Antibody Fv design against a bacterial DUF1844 domain-containing protein

The target was a bacterial DUF1844 domain-containing protein: MNFSTFVISLSTQALMHLGEIPSPLTGNVERDFAVAKQMIDILGMLRDKSRGNLDEQEARLMEDVLYDLRMRYVEVIKKK

The starting Fv, numbered sequentially along each chain: VH: QVQLQQSGTELKKPGASVKISCKATGYDIGEEPAEWIKQRPGHGLEWIGEIFPIFGLINYNENFKGKATFTANTSSNTVYMQLSSLTSEDSAVYYCARKSYRYGLDYWGQGTLVTVSA VL: DIVMTQSQKFMSTSVGDRVSVTCKASQNIGKFLAWYQEKPGQSPKTLIYSATSRYSGVPDRFTGSASGTDFTLTITNVQSEDLAEYFCQQHYSRSSTFGGGTKLEIK

Predicted structure:
């Protein structure tokens, strides 16, 4: 487990709660938009607290992951 | 029904500042991100940055840090861009636009012409 | 940054013709590619989203296609009202970037 794989793991959990991928435990798409936003905000806090301590690839990954998740969140809550 | 209405044409002298408004109707600016875009003849379209209120974010193109400042007033459903220390290079049409994950920039304001001349 | 290149700055055509406007991305952007039409005196309007899908109200003569990082807007049976500048845009990354634009002149 390194920083990048940890970020990807948290991103995957956010996608599950957005309903973008099924739960591996149940095989079902299970939506919880409040938890999804919480996971996204946790990633945002992680980015802020790690500022100045990331290499260029790690910083780019954080930026890309957060952008994608935040845009997906807005998209899926409109369908609600 | 979604509409973005921008403030009118501005004529400014070098060194002044200008604040452009972008009032949204048909949706809540607190929930969806907006972008600001600069258009000069011969220079195409240039992304200035974004304001993303639901996540408390403002992000600027590096080329516009110190030049542009974004604010929002959710009570009036309006986003703003201020341009400081104006030069002739700031003469352009400025657009606000709503950003969509699927559609790109699905709604555009009508544009605000800023002219900077001595 | 992701560079979007529209190699043709100007194109001239006639009513009834077929024209293709090209756009190349400097990296893989998936389907996060939009085409905009800017008519004289008007703000840009969305023509194509997700690289290939027509936006609401866009005539069938406008078609988007993609092959890898190469994107094409094709206009068949060109009409006089198609006089405009056409821009591609990637929104794959937070920092949106635009092609330089292609001005279409109708003879």
């Amino acid at each position: 487990m390194n920083f990048s794989t940890f970020v990807i793991s948290l991103s995957t959990q956010a996608l599950m709660h957005l309903g973008e991928i099924p739960s591996p435990l149940t095989g079902n798409v299970e939506r919880d938009f409040a938890v999804a936003k919480q996971m996204i905000d946790i990633l945002g806090m992680l980015r802020d607290k790690s500022r100045g301590n990331l290499d260029e690839q790690e910083a780019r990954l954080m930026e890309d992951v957060l952008y994608d998740l935040r845009m997906r969140y807005v998209e899926v809550i409109k369908k609600k | 029904q979604v509409q973005l209405q921008q403030s009118g044409t501005e004529l400014k002298k070098p060194g002044a500042s200008v604040k452009i408004s972008c009032k949204a109707t048909g949706y809540d600016i607190g929930e969806e991100p907006a972008e600001w875009i600069k258009q000069r003849p011969g220079h195409g379209l240039e992304w200035i940055g974004e304001i993303f209120p639901i996540f408390g974010l403002i992000n600027y193109n590096e080329n516009f840090k110190g030049k542009a400042t974004f604010t929002a007033n959710t009570s009036s459903n309006t986003v703003y861009m201020q341009l400081s220390s104006l030069t002739s290079e700031d003469s352009a049409v400025y657009y606000c636009a709503r950003k969509s994950y699927r559609y790109g920039l699905d709604y555009w304001g009508q544009g605000t012409l800023v002219t900077v001349s001595a | 940054d992701i560079v979007m290149t529209q190699s043709q700055k100007f194109m001239s055509t006639s009513v009834g013709d077929r024209v293709s406007v090209t756009c190349k991305a400097s990296q893989n952007i998936g389907k996060f590619l939009a085409w905009y039409q800017e008519k004289p005196g008007q703000s840009p309007k969305t023509l194509i989203y997700s690289a290939t899908s027509r936006y609401s109200g866009v005539p069938d003569r406008f078609t988007g296609s993609a092959s890898g990082t190469d994107f094409t807007l094709t206009i068949t049976n060109v009409q006089s009202e198609d006089l405009a500048e056409y821009f591609c845009q990637q929104h794959y990354s937070r920092s949106s970037t635009f092609g330089g634009g292609t001005k279409l002149e109708i003879k």

All structures and binding effects described here were computed, not observed in experiments.

The first candidate combined heavy-chain Arg102Asp with light-chain Tyr92Arg. Arg102 had sat near the like-charged target Lys79, and Tyr92 had grazed target Tyr67. The candidate ranked higher and became the parent. Asp102 met another like charge, target Glu75, while Arg92 brushed target Asp64 and Tyr67, so the contacts did not clearly explain the gain.

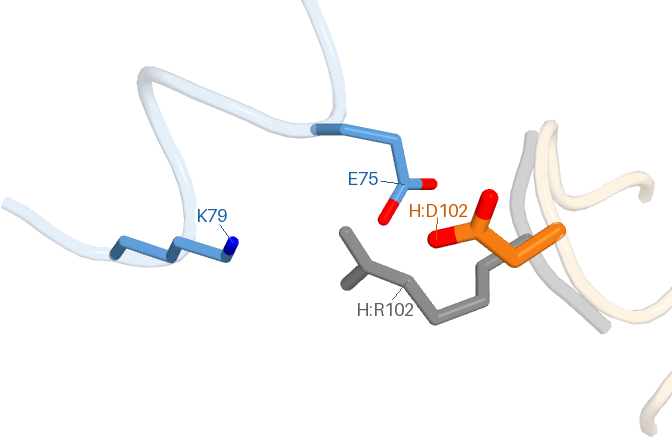
Heavy-chain Arg102Asp with target Glu75 and Lys79, showing the old side chain in gray, the new in orange and target residues in blue. The close-ups each come from a single predicted structure, whose polar contacts are dashed; the text counts only contacts that most of the models share.

Heavy-chain Phe52Ile and Tyr101Arg came next. Phe52 had packed against target Arg70, Met71 and Val74; Tyr101 had hydrogen-bonded to target Asp68 and Arg72 and lain against Met71 and Glu75. This pair ranked far lower. Arg101 formed a salt bridge with Asp68, but Ile52 reached only Met71, and the binder lost contacts with target Tyr67. Isoleucine probably could not cover the ring's surface.

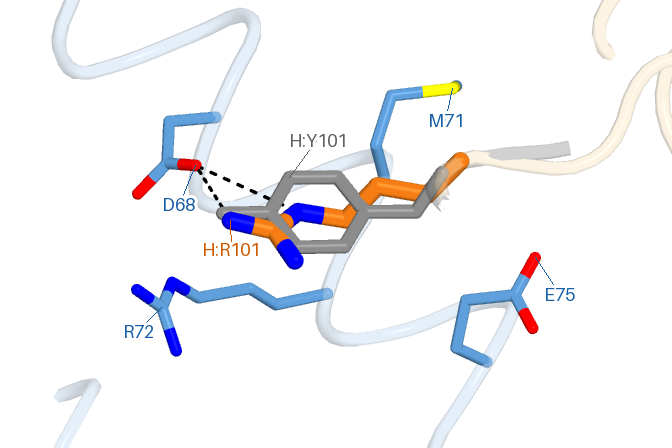
Heavy-chain Tyr101Arg with target Asp68, Met71, Arg72 and Glu75.

Heavy-chain Leu57Ala and Ser100Ile were joined by light-chain Arg94Lys. On the target, Leu57 had packed against Arg70, Ser100 had skimmed Met71 and Glu75, and Arg94 had paired with Glu63 and rested on Tyr67. The result ranked lower. Lys94 kept those contacts but approached positive target Arg47, Ala57 and Ile100 made little contact, and heavy-chain Lys99 lost its hydrogen bond to Tyr67. Several small costs may have added up.

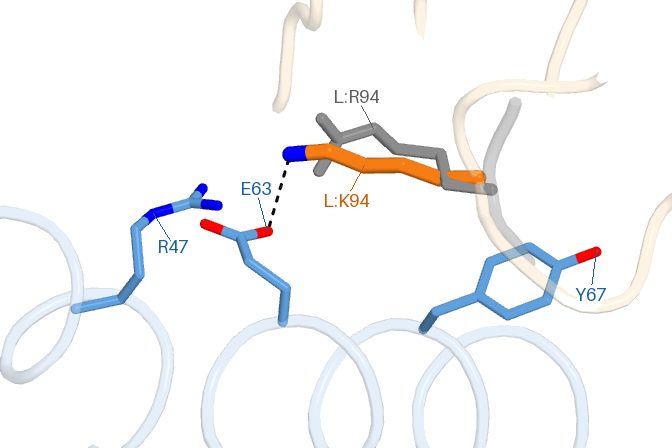
Light-chain Arg94Lys with target Arg47, Glu63 and Tyr67.

Another candidate carried heavy-chain Glu31Val and Ile54Ser with light-chain His91Phe. Glu31 had grazed target Val74, Ile54 had packed against target Tyr73, and His91 had made a backbone hydrogen bond to target Tyr67. It ranked lower. Phe91 kept that bond and Val31 stayed peripheral, but little Ser54 no longer covered Tyr73, a possible cause.

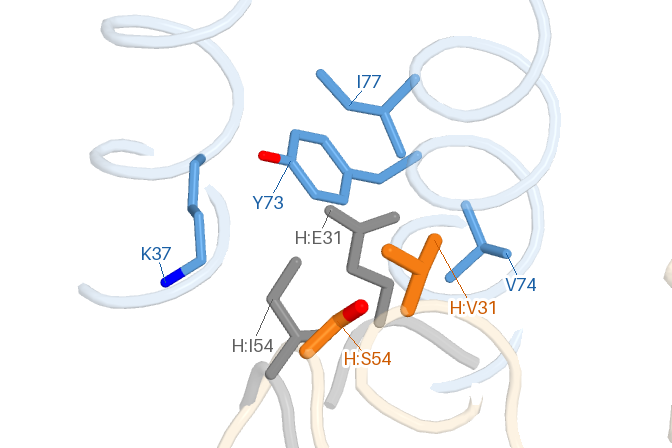
Heavy-chain Ile54Ser and Glu31Val with target Lys37, Tyr73, Val74 and Ile77.

Heavy-chain Phe55Leu and Tyr101Met replaced two aromatic residues. Phe55 had nestled among target Lys37, Ile40, Arg70 and Tyr73, while Tyr101 had hydrogen-bonded to target Asp68 and Arg72. The candidate ranked far lower, with no reliable predicted pose. Losing either ring could have been responsible.

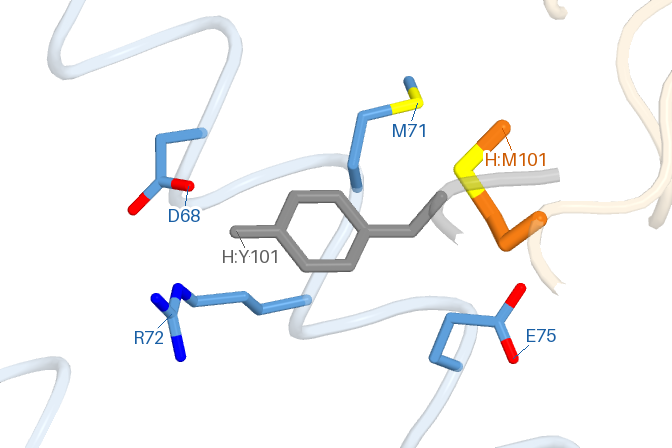
Heavy-chain Tyr101Met with target Asp68, Met71, Arg72 and Glu75.

Heavy-chain Tyr101Arg returned alongside heavy-chain Leu57Glu and light-chain Arg94Leu. On the target, Tyr101 had bonded to Asp68 and Arg72, Leu57 had leaned on Arg70, and Arg94 had paired with Glu63. This combination ranked higher and became the parent. Glu57 formed salt bridges with target Arg47 and Arg70. Arg101 formed one with Asp68 and kept the packing on target Met71, Arg72 and Glu75, despite sharing Arg72's charge. Leu94 gave up its predecessor's salt bridge but packed against target Glu63 and Tyr67. Better charge matching plausibly helped, though no substitution could be credited alone.

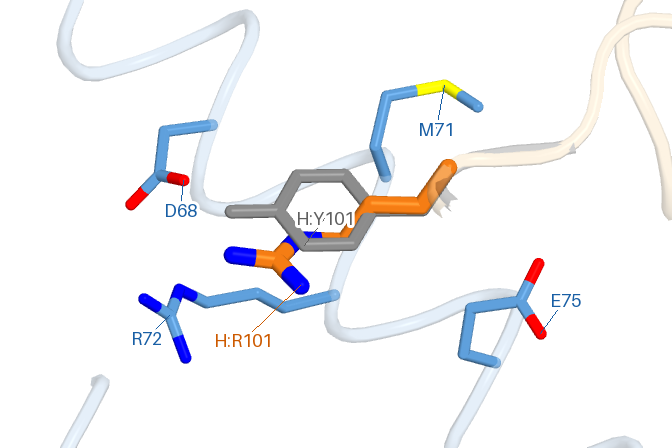
Heavy-chain Tyr101Arg with target Asp68, Met71, Arg72 and Glu75.

Heavy-chain Phe52Trp and Arg101Leu altered the ring over target Arg70, Met71 and Val74 and the partner of target Asp68. They ranked far lower. Trp52 extended to target Tyr67, but heavy-chain Lys99 lost its hold on that residue, and Leu101 could not pair with Asp68. The larger ring may have displaced its neighbors, compounding the lost salt bridge.

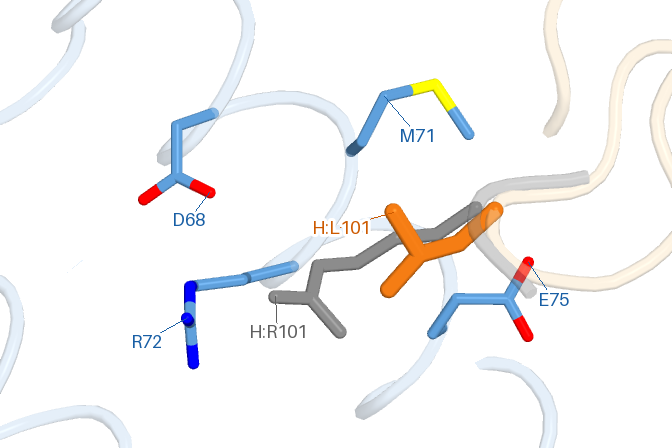
Heavy-chain Arg101Leu with target Asp68, Met71, Arg72 and Glu75.

Heavy-chain Phe55Ile was paired with light-chain His91Tyr. Phe55 had lain against target Lys37, Ile40, Arg70 and Tyr73, and the His91 contact was a backbone hydrogen bond to target Tyr67. The pair ranked far lower and could not be placed confidently. A branched side chain may have been a poor stand-in for the flat ring at 55.

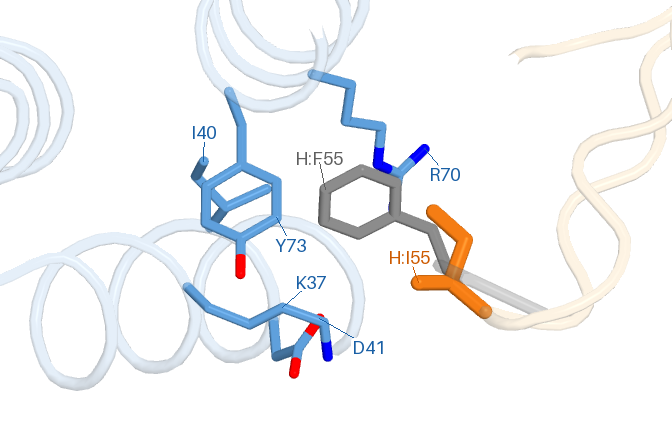
Heavy-chain Phe55Ile, overlaid on the parent's pose, with target Lys37, Ile40, Asp41, Arg70 and Tyr73.

Heavy-chain Phe52Ile was tried with the reversion Arg101Tyr, changing the residues on target Arg70, Met71 and Val74 and at target Asp68. Its rank was far lower. Tyr101 regained its hydrogen bonds to target Asp68 and Arg72, while Ile52 again packed only on Met71. Ile52 had now fared badly beside both tyrosine and arginine at 101, making it the likelier cause.

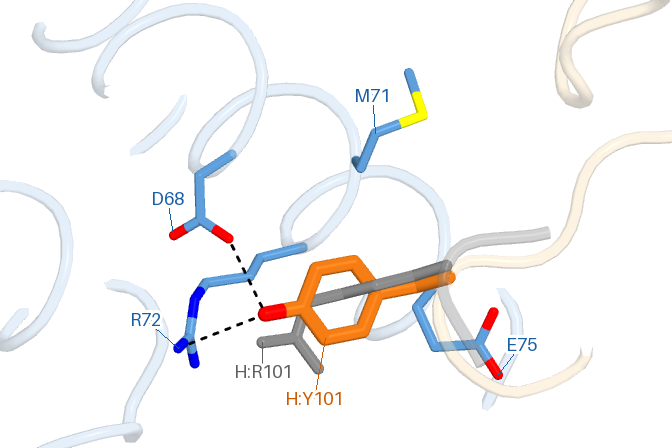
Heavy-chain Arg101Tyr with target Asp68, Met71, Arg72 and Glu75.

Heavy-chain Glu57Gln and light-chain Leu94Thr followed. Glu57 had bridged target Arg47 and Arg70, and Leu94 had covered target Glu63 and Tyr67. The candidate ranked about level with the parent, which was retained. Gln57 hydrogen-bonded to Arg47 and still packed on Arg70, while Thr94 merely brushed Tyr67. Neither the charge at 57 nor the packing at 94 appeared essential.

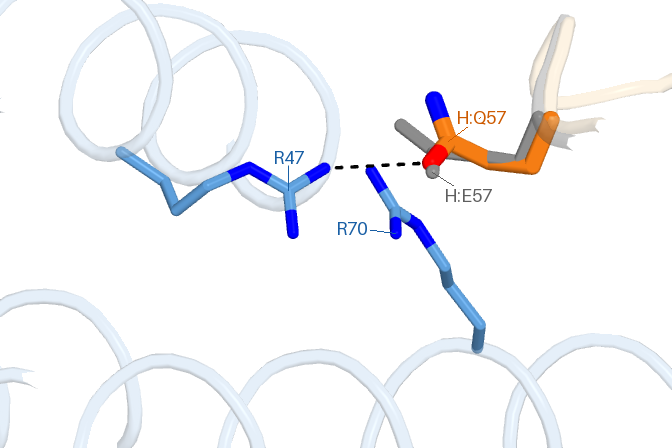
Heavy-chain Glu57Gln with target Arg47 and Arg70.

Heavy-chain Phe52Tyr and light-chain His91Arg changed the ring on target Arg70, Met71 and Val74 and the residue bonded to target Tyr67. The candidate ranked far lower, and its binding position was uncertain. An added hydroxyl or a long charged side chain may have been hard to accommodate.

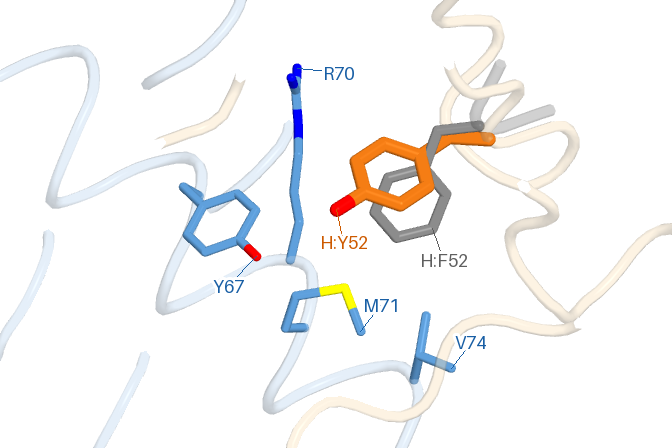
Heavy-chain Phe52Tyr with target Tyr67, Arg70, Met71 and Val74.

Heavy-chain Phe55Ile was then combined with Ser100Arg. Phe55 had occupied the patch around target Ile40 and Tyr73, whereas Ser100 had only skimmed target Met71 and Glu75. This ranked far lower, without a dependable pose. The recurrence with a different companion substitution cast suspicion on Ile55.

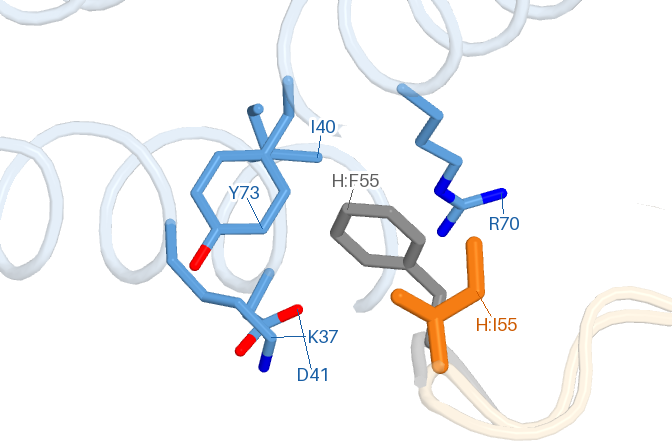
Heavy-chain Phe55Ile, overlaid on the parent's pose, with target Lys37, Ile40, Asp41, Arg70 and Tyr73.

Heavy-chain Phe55Asn and Ser100Lys varied the same positions, one closely packed by target Ile40 and Tyr73, the other near target Glu75. They too ranked far lower, and no trustworthy complex was predicted. Small, polar asparagine probably could not replace the ring's nonpolar surface.

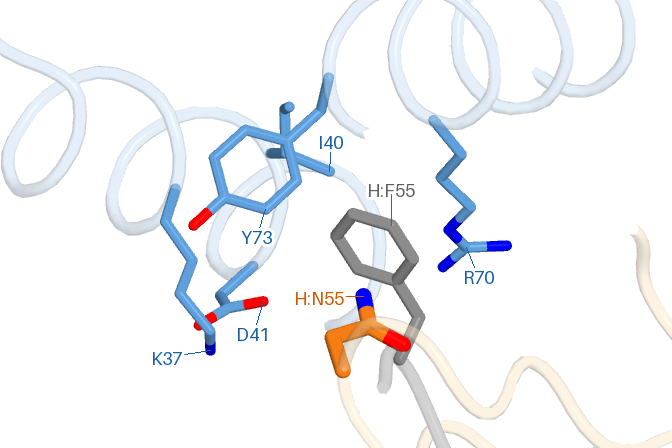
Heavy-chain Phe55Asn with target Lys37, Ile40, Asp41, Arg70 and Tyr73.

Heavy-chain Phe55Val and Lys99Arg were tested with light-chain Arg92Ile. Phe55 had packed by target Ile40 and Tyr73, Lys99 had hydrogen-bonded to and rested on target Tyr67, and Arg92 had grazed it. The trio ranked far lower, its pose unresolved. Removal of Phe55 was again the common factor, although Arg99 could also have contributed.

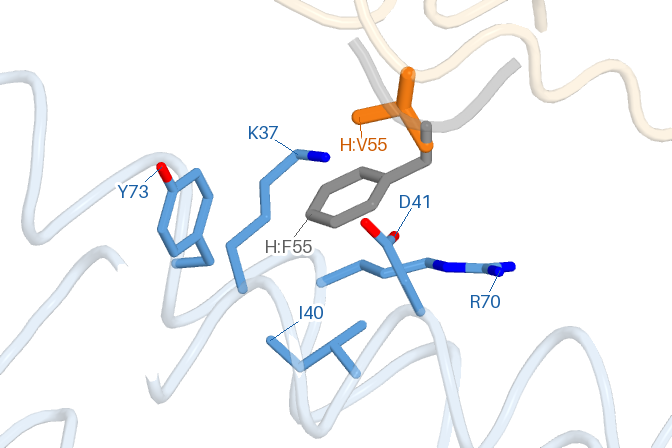
Heavy-chain Phe55Val, overlaid on the parent's pose, with target Lys37, Ile40, Asp41, Arg70 and Tyr73.

Heavy-chain Lys99Trp with light-chain His91Glu and Leu94Phe replaced residues that had all contacted target Tyr67. The candidate ranked far lower and gave no convincing pose. Two bulky rings may have crowded the tyrosine, and Glu91 brought negative charge to an acidic stretch of the target.

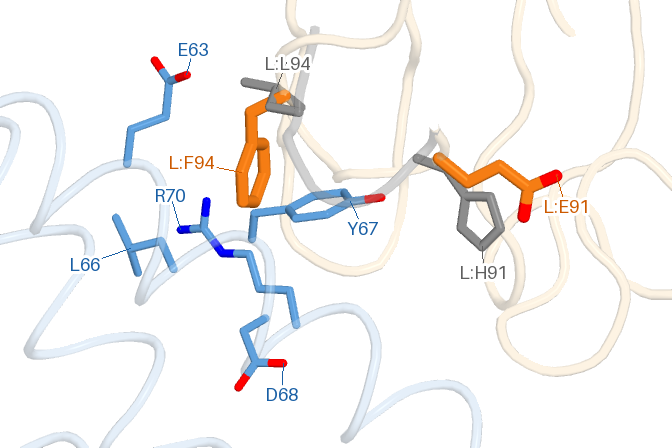
Light-chain Leu94Phe and His91Glu, overlaid on the parent's pose, with target Glu63, Leu66, Tyr67, Asp68 and Arg70.

Heavy-chain Glu32Gln accompanied light-chain His91Met. Glu32 had packed on target Val74 and formed a salt bridge with target Lys78; His91 had bonded to target Tyr67. Together they ranked far lower. Met91 preserved the backbone bond, but Gln32 kept only its packing on Lys78, and heavy-chain Arg101 lost contact with target Arg72 and Glu75. The charge pair may have anchored this end of the interface.

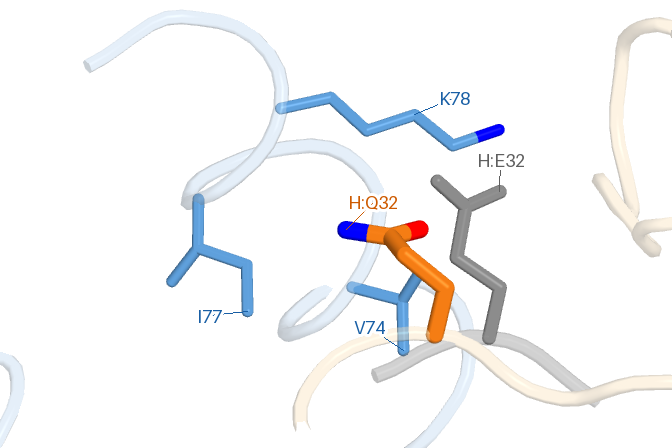
Heavy-chain Glu32Gln with target Val74, Ile77 and Lys78.

Heavy-chain Phe52Tyr was also paired with Ser100Asn. Phe52 had covered target Arg70, Met71 and Val74, and Ser100 had brushed target Met71 and Glu75. The outcome was a far lower rank. Tyr52 kept the packing and hydrogen-bonded to the backbone of Arg70 and Met71, and Asn100 bonded to Glu75, though heavy-chain Arg101 lost its backbone bond there. The contacts hardly explained so large a drop; burying the hydroxyl may have been costly.

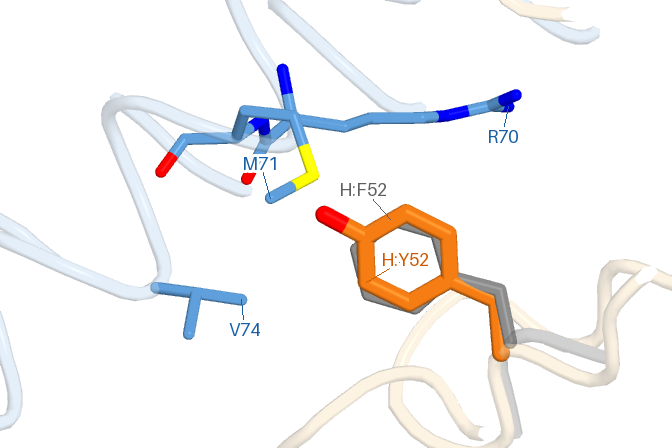
Heavy-chain Phe52Tyr with target Arg70, Met71 and Val74.

The best design carried heavy-chain Leu57Glu, Tyr101Arg and Arg102Asp with light-chain Tyr92Arg and Arg94Leu. It ranked far higher than the start and had a confidently predicted interface.

Its sequence was: VH: QVQLQQSGTELKKPGASVKISCKATGYDIGEEPAEWIKQRPGHGLEWIGEIFPIFGEINYNENFKGKATFTANTSSNTVYMQLSSLTSEDSAVYYCARKSRDYGLDYWGQGTLVTVSA VL: DIVMTQSQKFMSTSVGDRVSVTCKASQNIGKFLAWYQEKPGQSPKTLIYSATSRYSGVPDRFTGSASGTDFTLTITNVQSEDLAEYFCQQHRSLSSTFGGGTKLEIK

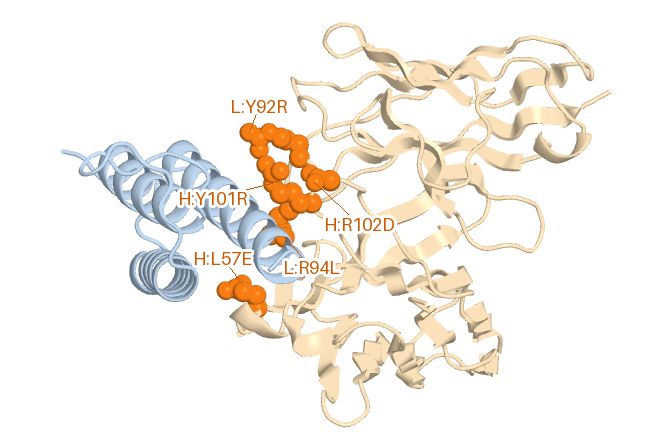
The final complex, with the target pale blue, the binder pale orange and side chains that differ from the start as orange spheres.

On this helical target, the predictions favored phenylalanine at heavy-chain 52, over target Arg70, Met71 and Val74, and at heavy-chain 55, against target Lys37, Ile40, Arg70 and Tyr73. Every candidate that replaced either ranked far lower, though always with other substitutions present. Around this core they favored heavy-chain Glu32 opposite target Lys78, arginine at heavy-chain 101 opposite target Asp68, and heavy-chain Lys99 and light-chain His91 at target Tyr67. Heavy-chain 57 suited glutamate or glutamine facing target Arg47 and Arg70, and light-chain 94 tolerated leucine or threonine. The predictions argued against resizing the two phenylalanines or making them polar, neutralizing heavy-chain Glu32, and crowding target Tyr67, even where a change offered extra contacts.